The starting design was a largely helical, 84-residue minibinder that sat against its target, a GIY-YIG domain-containing protein, mainly through its third and fourth helices.

Target sequence: MKQAYVYILFSQPNGTLYVGVTSDLTRRVYEHKQKIVKGFTQKYGVDKLGYYEVYESMEMAITREKQLKAGNRKKKLELITQSNPQWKDLYDDLF

Starting binder sequence: MARRRRDELTPRERRLLRRLVRKVKARPGSFRRALRLVSGRGSRGISREDAVEVFIYLEDNLDRLSPRERRELERVAEEVVRRQ

Predicted complex (target, then binder):
Amino acid sequence: MKQAYVYILFSQPNGTLYVGVTSDLTRRVYEHKQKIVKGFTQKYGVDKLGYYEVYESMEMAITREKQLKAGNRKKKLELITQSNPQWKDLYDDLF
Amino acid sequence: MARRRRDELTPRERRLLRRLVRKVKARPGSFRRALRLVSGRGSRGISREDAVEVFIYLEDNLDRLSPRERRELERVAEEVVRRQ
Repeated sequence: MKQAYVYILFSQPNGTLYVGVTSDLTRRVYEHKQKIVKGFTQKYGVDKLGYYEVYESMEMAITREKQLKAGNRKKKLELITQSNPQWKDLYDDLF
Repeated sequence: MARRRRDELTPRERRLLRRLVRKVKARPGSFRRALRLVSGRGSRGISREDAVEVFIYLEDNLDRLSPRERRELERVAEEVVRRQ
């Protein structure tokens, strides 16, 4: 059974956010940490995992991603802070 | 830190990124969104989070860009960060 993930990356607590979708969360977050265009992301890198949701299909995850991208910043911040109030990089928990 | 204007990109930088997005033209939904974000609305420009989304779209499709175009993208990214 293939799983899909909607996730929110952050640069620093209360910083810049990015919403994405993937079938392989560990690999995708690693890619963000490695391939970021260096000039843009060195100081403000959006490469830490703040939040994610798991879905049974990519279609469900894409629908959710669209909802999050259409929503405002406050909603995304609330998703992070409700489950991750210390702004830990959840990537470390995926191993 | 001084407050920045909403426009994260100069007109020249926005035109460059728009050209690169059009060159890539990958995944129709993502393409349309990236193109809309980089095109802005009138004189308002592009926010930091929108600019990040456009850069990630381009980074995901670097194989569709020439080495020169990749270096251009890097230079824009560095300049944007320096202005923050």

All structures and binding effects here are computed estimates that would need confirming at the bench.

On binder helix 3, Glu49 hydrogen-bonded to the backbone of target Leu17 and formed a salt bridge with target Arg73. Binder Glu53 paired with target Lys69, and binder Asp60 with target Arg28 and Lys35. Between these acids, Ile56 rested against target Tyr18 and His32. Helix 4 covered target Val37, Phe40, Lys43 and Tyr44, while helix 2 put its Arg33 close to the like-charged target Lys69. This design was the initial running best, and each candidate was made from the running best of the moment and compared with it. Mutations always refer to the binder.

The first candidate combined E59D, L73Q, A77F and V81L, and the predicted outcome was a large loss of affinity. Binder Glu59 and Leu73 had lain against target Val37, and binder Ala77 and Val81 against target Phe40. The mutant could not be placed reliably, so its contacts are unknown. Extra bulk beside target Phe40 or extra polarity beside target Val37 may have spoiled the fit.

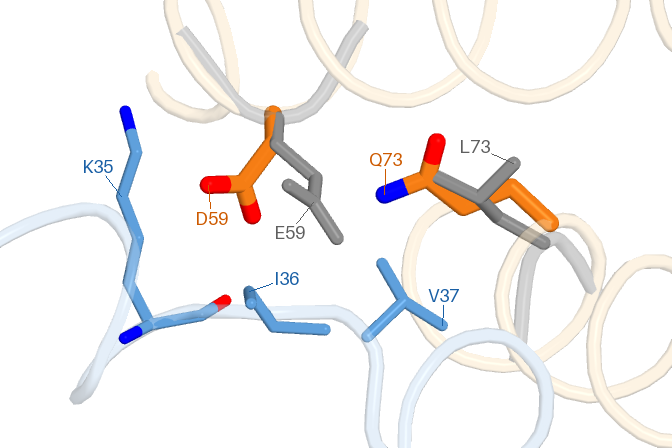
E59D and L73Q, laid onto the earlier pose near target Lys35, Ile36 and Val37, with old side chains gray, new ones orange and target residues blue. Here and below, any dashes link polar atoms that lie close in one sampled model; a bond that most other predictions lack is treated as absent in the text.

E49D, alone on helix 3, was predicted to make the binder bind better. The shorter acid kept the hydrogen bond to the target's Leu17 backbone and the salt bridge to its Arg73, and added contact with its Thr16. Binder Arg33 also traded its charge repulsion with target Lys69 for a hydrogen bond to that residue's backbone, although binder Val81 left target Tyr44. Removing a methylene probably let the binder seat more comfortably. This became the running best.

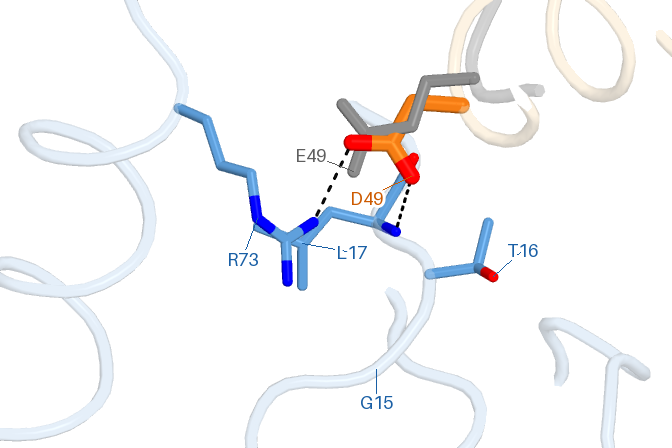
E49D beside target Gly15, Thr16, Leu17 and Arg73.

With A51I, I56M, A77N and V80L, the modelled hold on the target was looser. Binder Met56 still met target Tyr18 and His32, binder Asn77 reached target Phe40, and positions 51 and 80 made no lasting contact before or after. Those contacts don't explain the loss, though a flexible methionine may be a poor substitute for a branched isoleucine.

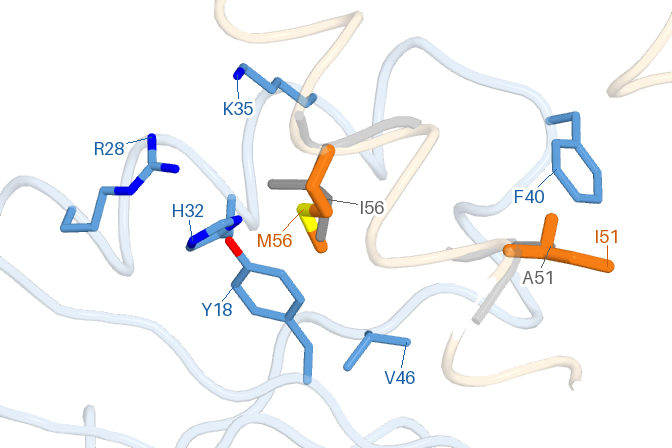
I56M and A51I, with target Tyr18, His32 and Phe40 among the residues drawn.

Computed affinity after R33Y, E59V, V80W and V81Q was greatly reduced. Binder Tyr33 stayed against target Lys69 but lacked arginine's hydrogen bond to the backbone, and binder Val59 touched target Phe40 instead of Lys35 and Val37. The whole binder shifted, and its Glu53 no longer nestled against target Lys69. A weakened grip around that lysine is one plausible cause.

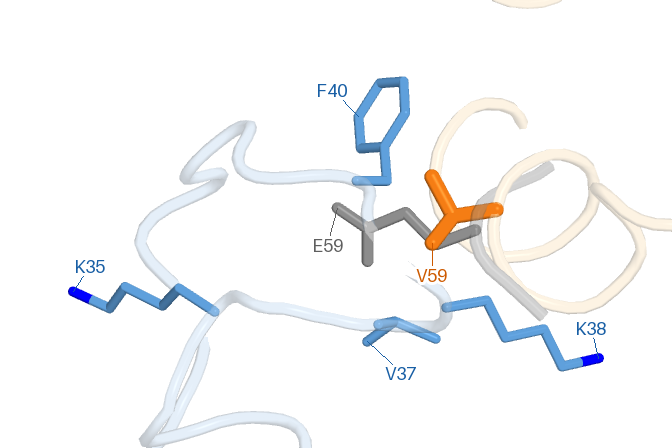
E59V near target Lys35, Val37, Lys38 and Phe40.

Given G29D on helix 2, predicted binding stayed about level. Glycine had made no stable contact, whereas the aspartate formed a salt bridge with target Lys66. An exposed ion pair often barely repays the cost of displacing water, which may be what happened here. The mutation was not kept.

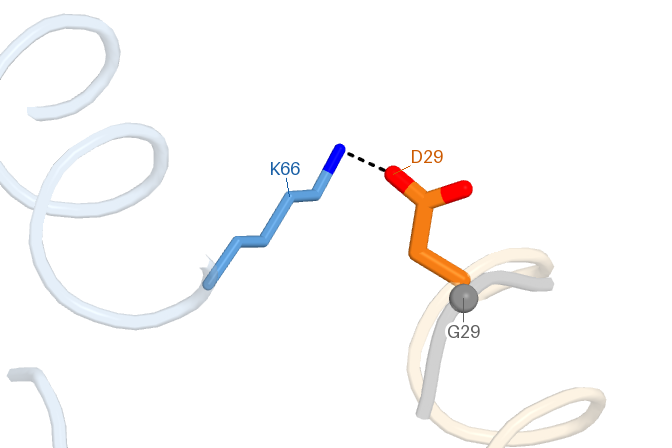
G29D and target Lys66.

According to the prediction, R4P left the binder about as good at holding the target as before. Neither residue at this N-terminal loop position engaged the target, and the like-charge approach between binder Arg33 and target Lys69 returned. The running best still carried only E49D.

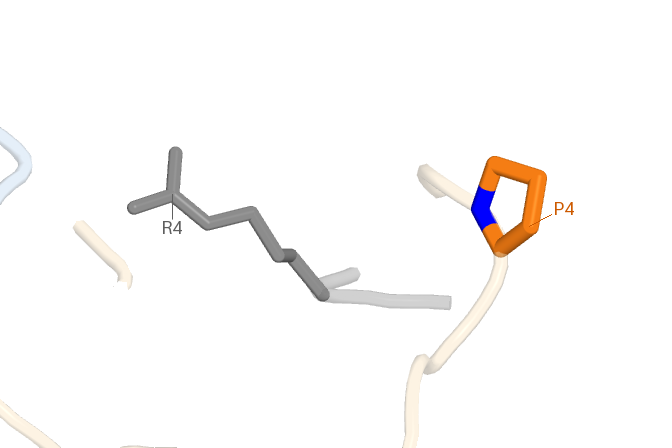
R4P, with the old binder laid onto the new pose and no target residue close enough to draw.

For R48D, D49V, D60W and V81T, the prediction was a large loss of affinity. No dependable binding geometry emerged. Binder Arg48 had leaned on target Thr16 and Tyr44, while binder Asp49 and Asp60 had paired with target Arg73 and Arg28, respectively. Valine and tryptophan cannot make salt bridges, so helix 3 probably lost its anchoring at both ends.

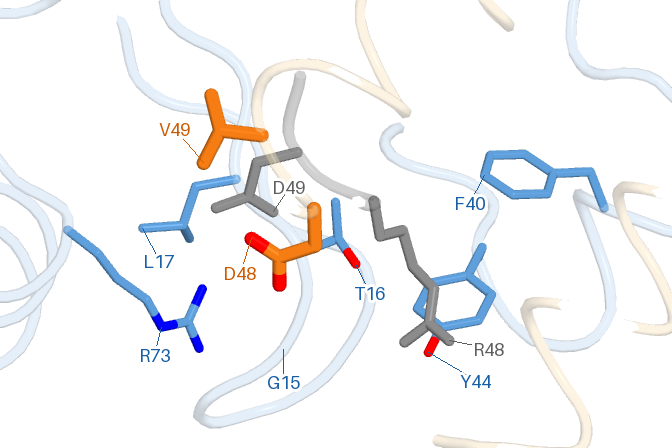
D49V and R48D near target Thr16, Leu17, Tyr44 and Arg73.

R33W, R48V, I56M and A77Q together were expected to make the binder bind far worse. Again its placement was uncertain. Tryptophan could hardly reproduce the polar reach of binder Arg33 to the target's Lys69 backbone, and valine is much shorter than the arginine that had spanned target Thr16 and Tyr44. Either could have contributed, as could the other two mutations.

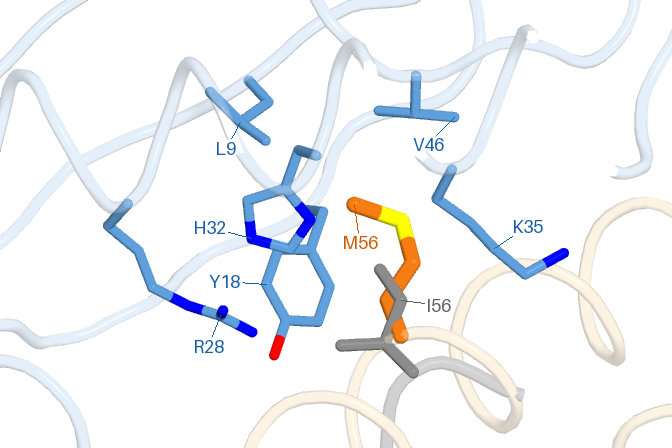
I56M among target residues including Leu9, Tyr18, His32 and Val46.

The single mutation V52I loosened the modelled hold. Binder Val52, on helix 3, had fitted against target Thr16, Phe40 and Val46. Isoleucine kept the first two but exchanged target Val46 for Tyr44, and binder Leu62 and Val81 picked up contacts elsewhere. The site seemed sized for valine, with even an extra methylene disturbing the fit.

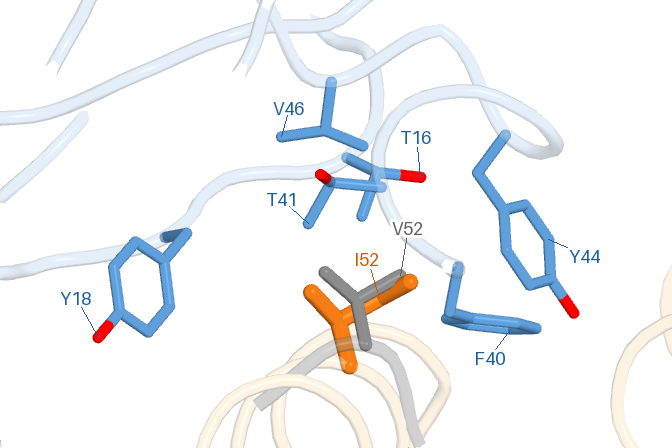
V52I with target Thr16, Phe40, Tyr44 and Val46 among its neighbors.

Predicted affinity after I56W was sharply reduced. The indole kept isoleucine's partners, target Tyr18 and His32, reached target Leu9, Ile36 and Val46, and hydrogen-bonded to target Thr41. But the binder moved, its Arg33 lost the hydrogen bond to target Lys69 and met that residue's charge again, and its Glu59 left target Val37. The large ring apparently bought local contacts at the expense of the wider interface.

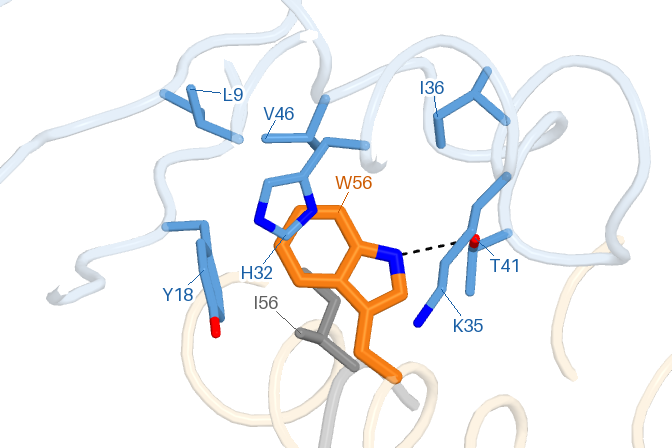
I56W amid target Leu9, Tyr18, His32, Ile36, Thr41 and Val46.

With R4P, R5G, D7V and G45E, computed binding rose. Binder Pro4 now lay against target Arg73, while the other three positions stayed out of steady contact. R4P alone had made little difference, so the proline cannot simply take the credit. The set also lowered the binder's positive charge, which might suit this basic target surface. All four joined E49D in the running best.

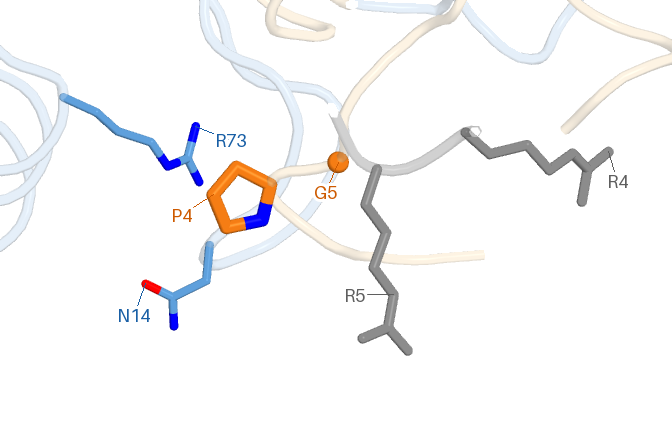
R4P and R5G near target Asn14 and Arg73, with the old binder laid onto the new pose.

The prediction for R3M, D49G, E59D and E74P was a binder much worse at holding the target. Binder Gly49 only grazed target Thr16 and Leu17, giving up both the backbone hydrogen bond and the salt bridge to target Arg73. Binder Asp59 gained a salt bridge to target Lys35 and a hydrogen bond to the target's Ile36 backbone, evidently without compensating. Glycine and proline may also have destabilized helices 3 and 4.

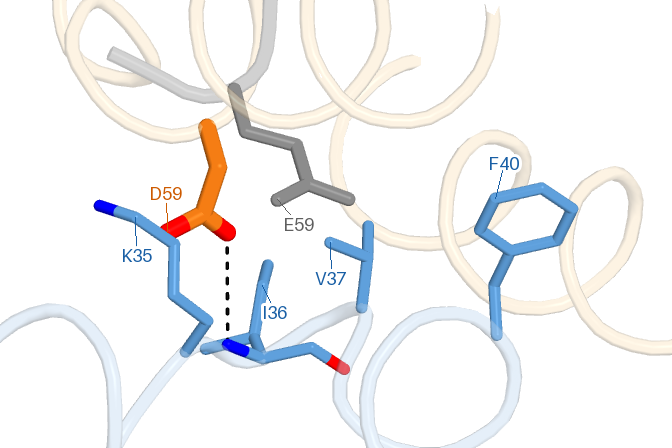
E59D beside target Lys35, Ile36, Val37 and Phe40.

Next came R33K, E53N, E59R and V80I, with a large predicted loss of affinity. Binder Lys33 preserved the hydrogen bond to the target's Lys69 backbone, but neutral Asn53 on the binder lost the salt bridge to that lysine. Binder Arg59 hydrogen-bonded to target His32 while bringing positive charge close to target Arg28. Making helix 3 less acidic probably outweighed the new contact between binder Ile80 and target Phe40.

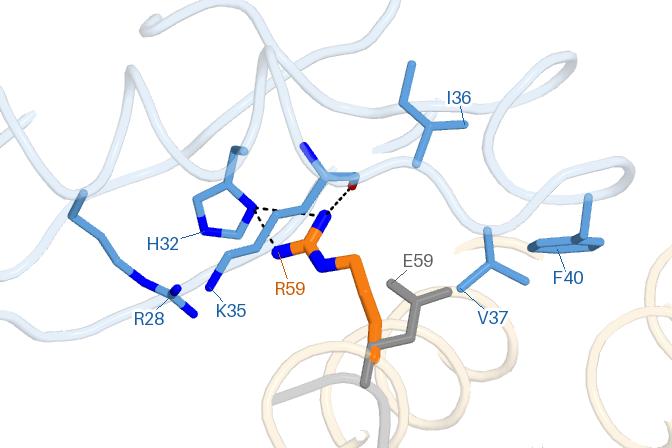
E59R near target Arg28, His32, Lys35 and Val37.

D49N, F55D, I56K and D60L made the binder bind far worse in the model, which found no convincing arrangement for the complex. The set neutralized the acids that had paired with target Arg73, Arg28 and Lys35, and put a charged lysine where isoleucine had met target Tyr18 and His32. Both charge pairing and nonpolar packing likely suffered.

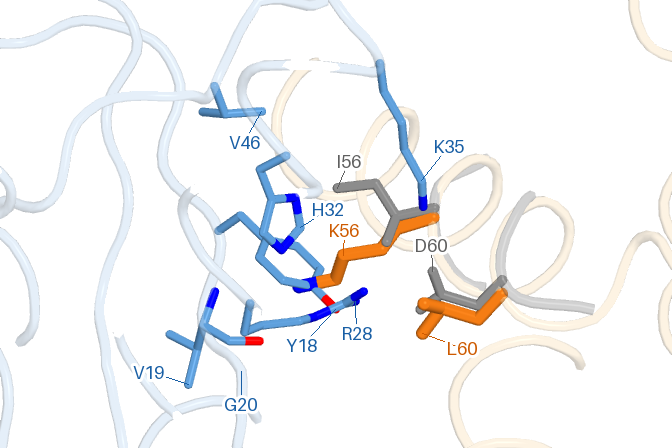
I56K and D60L, laid onto the earlier pose near target Tyr18, Arg28, His32 and Lys35.

Under M1W, R3S, R33W and D49W, the expected hold was much looser. This candidate also lacked a trustworthy placement. Binder positions 1 and 3 had been off the interface, so suspicion falls on replacing binder Arg33 and Asp49, which had hydrogen-bonded to the target backbone at Lys69 and Leu17. Such bonds need precise geometry that bulky rings are unlikely to preserve.

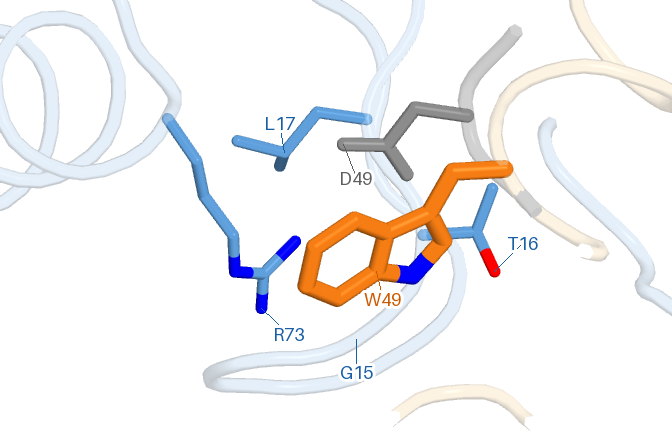
D49W beside target Gly15, Thr16, Leu17 and Arg73.

Modelled affinity after R33T, L73V, V81A and Q84M was reduced. Near the binder's C terminus, Ala81 made a backbone hydrogen bond to target Tyr44, and binder Met84 settled against target Phe40 and Tyr44, where both old residues had touched target Lys43. However, the short binder Thr33 no longer reached target Lys69, and binder Glu53 came away from target Tyr18. Those losses may have counted for more.

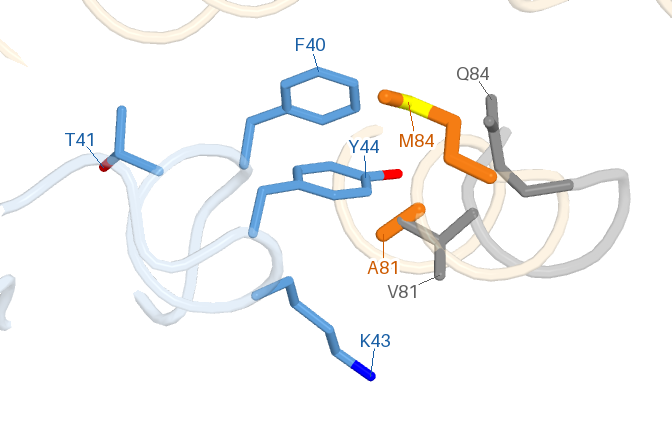
V81A and Q84M by target Phe40, Thr41, Lys43 and Tyr44.

Given M1Q, S30L, F31A and Q84N, predicted binding rose. Binder Ser30 had made no lasting contact, but leucine there lay against target Lys69, and binder Arg27 gained a salt bridge with target Glu65. Positions 1 and 31 stayed off the target, and binder Asn84 only brushed the target Lys43 that glutamine had leaned on. Better seating of helix 2 is a reasonable inference, since leucine suits a lysine's hydrocarbon stem, but no mutation was tested alone. All four entered the running best.

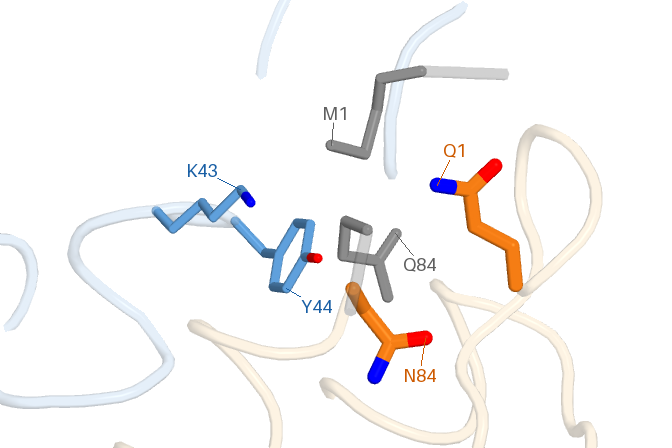
Q84N and M1Q, with target Lys43 and Tyr44.

According to the prediction, L30W, R48K, I56Q and E59F made the binder far worse at holding the target. Binder Trp30 and Lys48 retained their predecessors' partners, binder Gln56 added a hydrogen bond to target Thr41, and binder Phe59 lay along target Lys38, Gly39 and Phe40. Binder Val52 lost target Thr16. The contacts hardly explain so large a drop, although placing a polar amide at position 56 may have been costly.

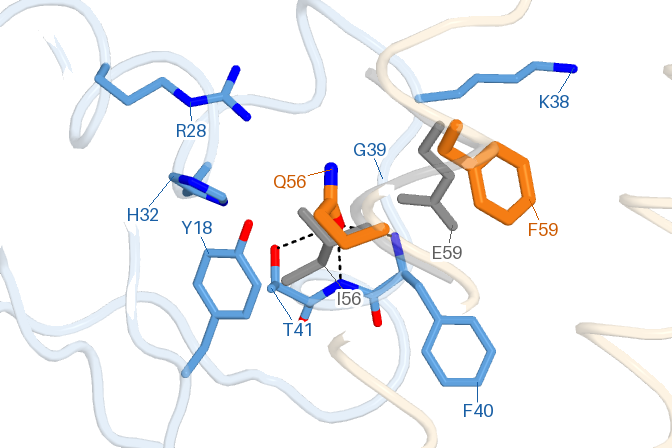
I56Q and E59F near target Tyr18, His32, Lys38, Phe40 and Thr41.

For I56N alone, the predicted outcome was a loss of affinity. Asparagine stayed against target Tyr18 but lost target His32, and renewed contact between binder Pro4 and target Arg73 did not make up for it. A small polar side chain probably filled the site less well than isoleucine, and the mutation was not kept.

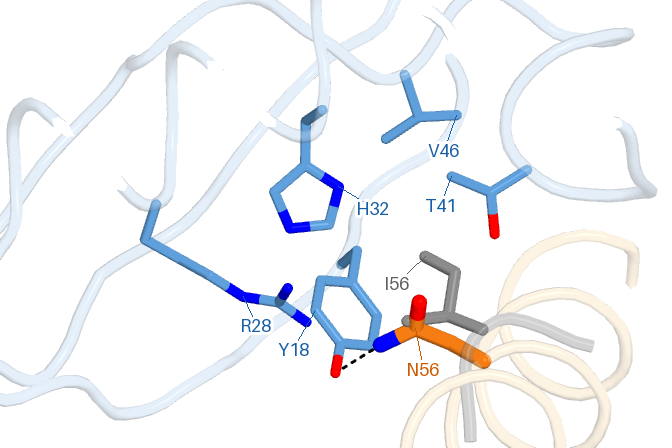
I56N with target Tyr18, Arg28, His32, Thr41 and Val46.

The best design overall carried M1Q, R4P, R5G, D7V, S30L, F31A, G45E, E49D and Q84N. It was predicted to bind far better than the start, with a confidently modelled interface.

Final binder sequence: QARPGRVELTPRERRLLRRLVRKVKARPGLARRALRLVSGRGSREISRDDAVEVFIYLEDNLDRLSPRERRELERVAEEVVRRN

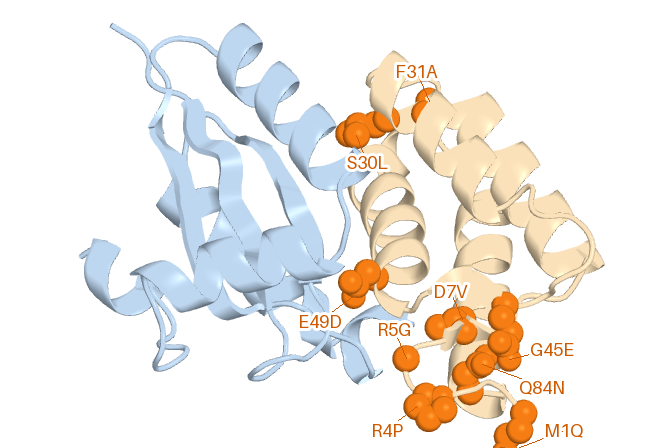
The whole final complex, with the target pale blue, the binder pale orange and side chains that differ from the start as orange spheres.

The predictions favored an acidic helix 3 matched to the target's basic residues: binder Asp49 for target Arg73 and the Leu17 backbone, binder Glu53 for target Lys69, and binder Asp60 for target Arg28 and Lys35. Aspartate over glutamate at 49 was the only gain traced to a single mutation. Between the acids, they favored compact, branched hydrophobes, with binder Val52 against target Thr16 and Phe40, and binder Ile56 against target Tyr18 and His32.

Around that core, where the evidence came from combined mutations and modelled contacts, the preferred design held target Lys69 with binder Leu30 and Arg33, paired binder Arg27 with target Glu65, and laid binder Arg48 across target Thr16 and Tyr44. Nonpolar binder Ala51, Phe55, Val80 and Val81 surrounded target Phe40.

The predictions argued against enlarging binder position 52, putting a bulky or polar residue at 56, and combinations that removed the helix 3 acids or replaced binder Arg33. An added contact was often not enough, and they favored side chains whose size and charge preserved the existing fit.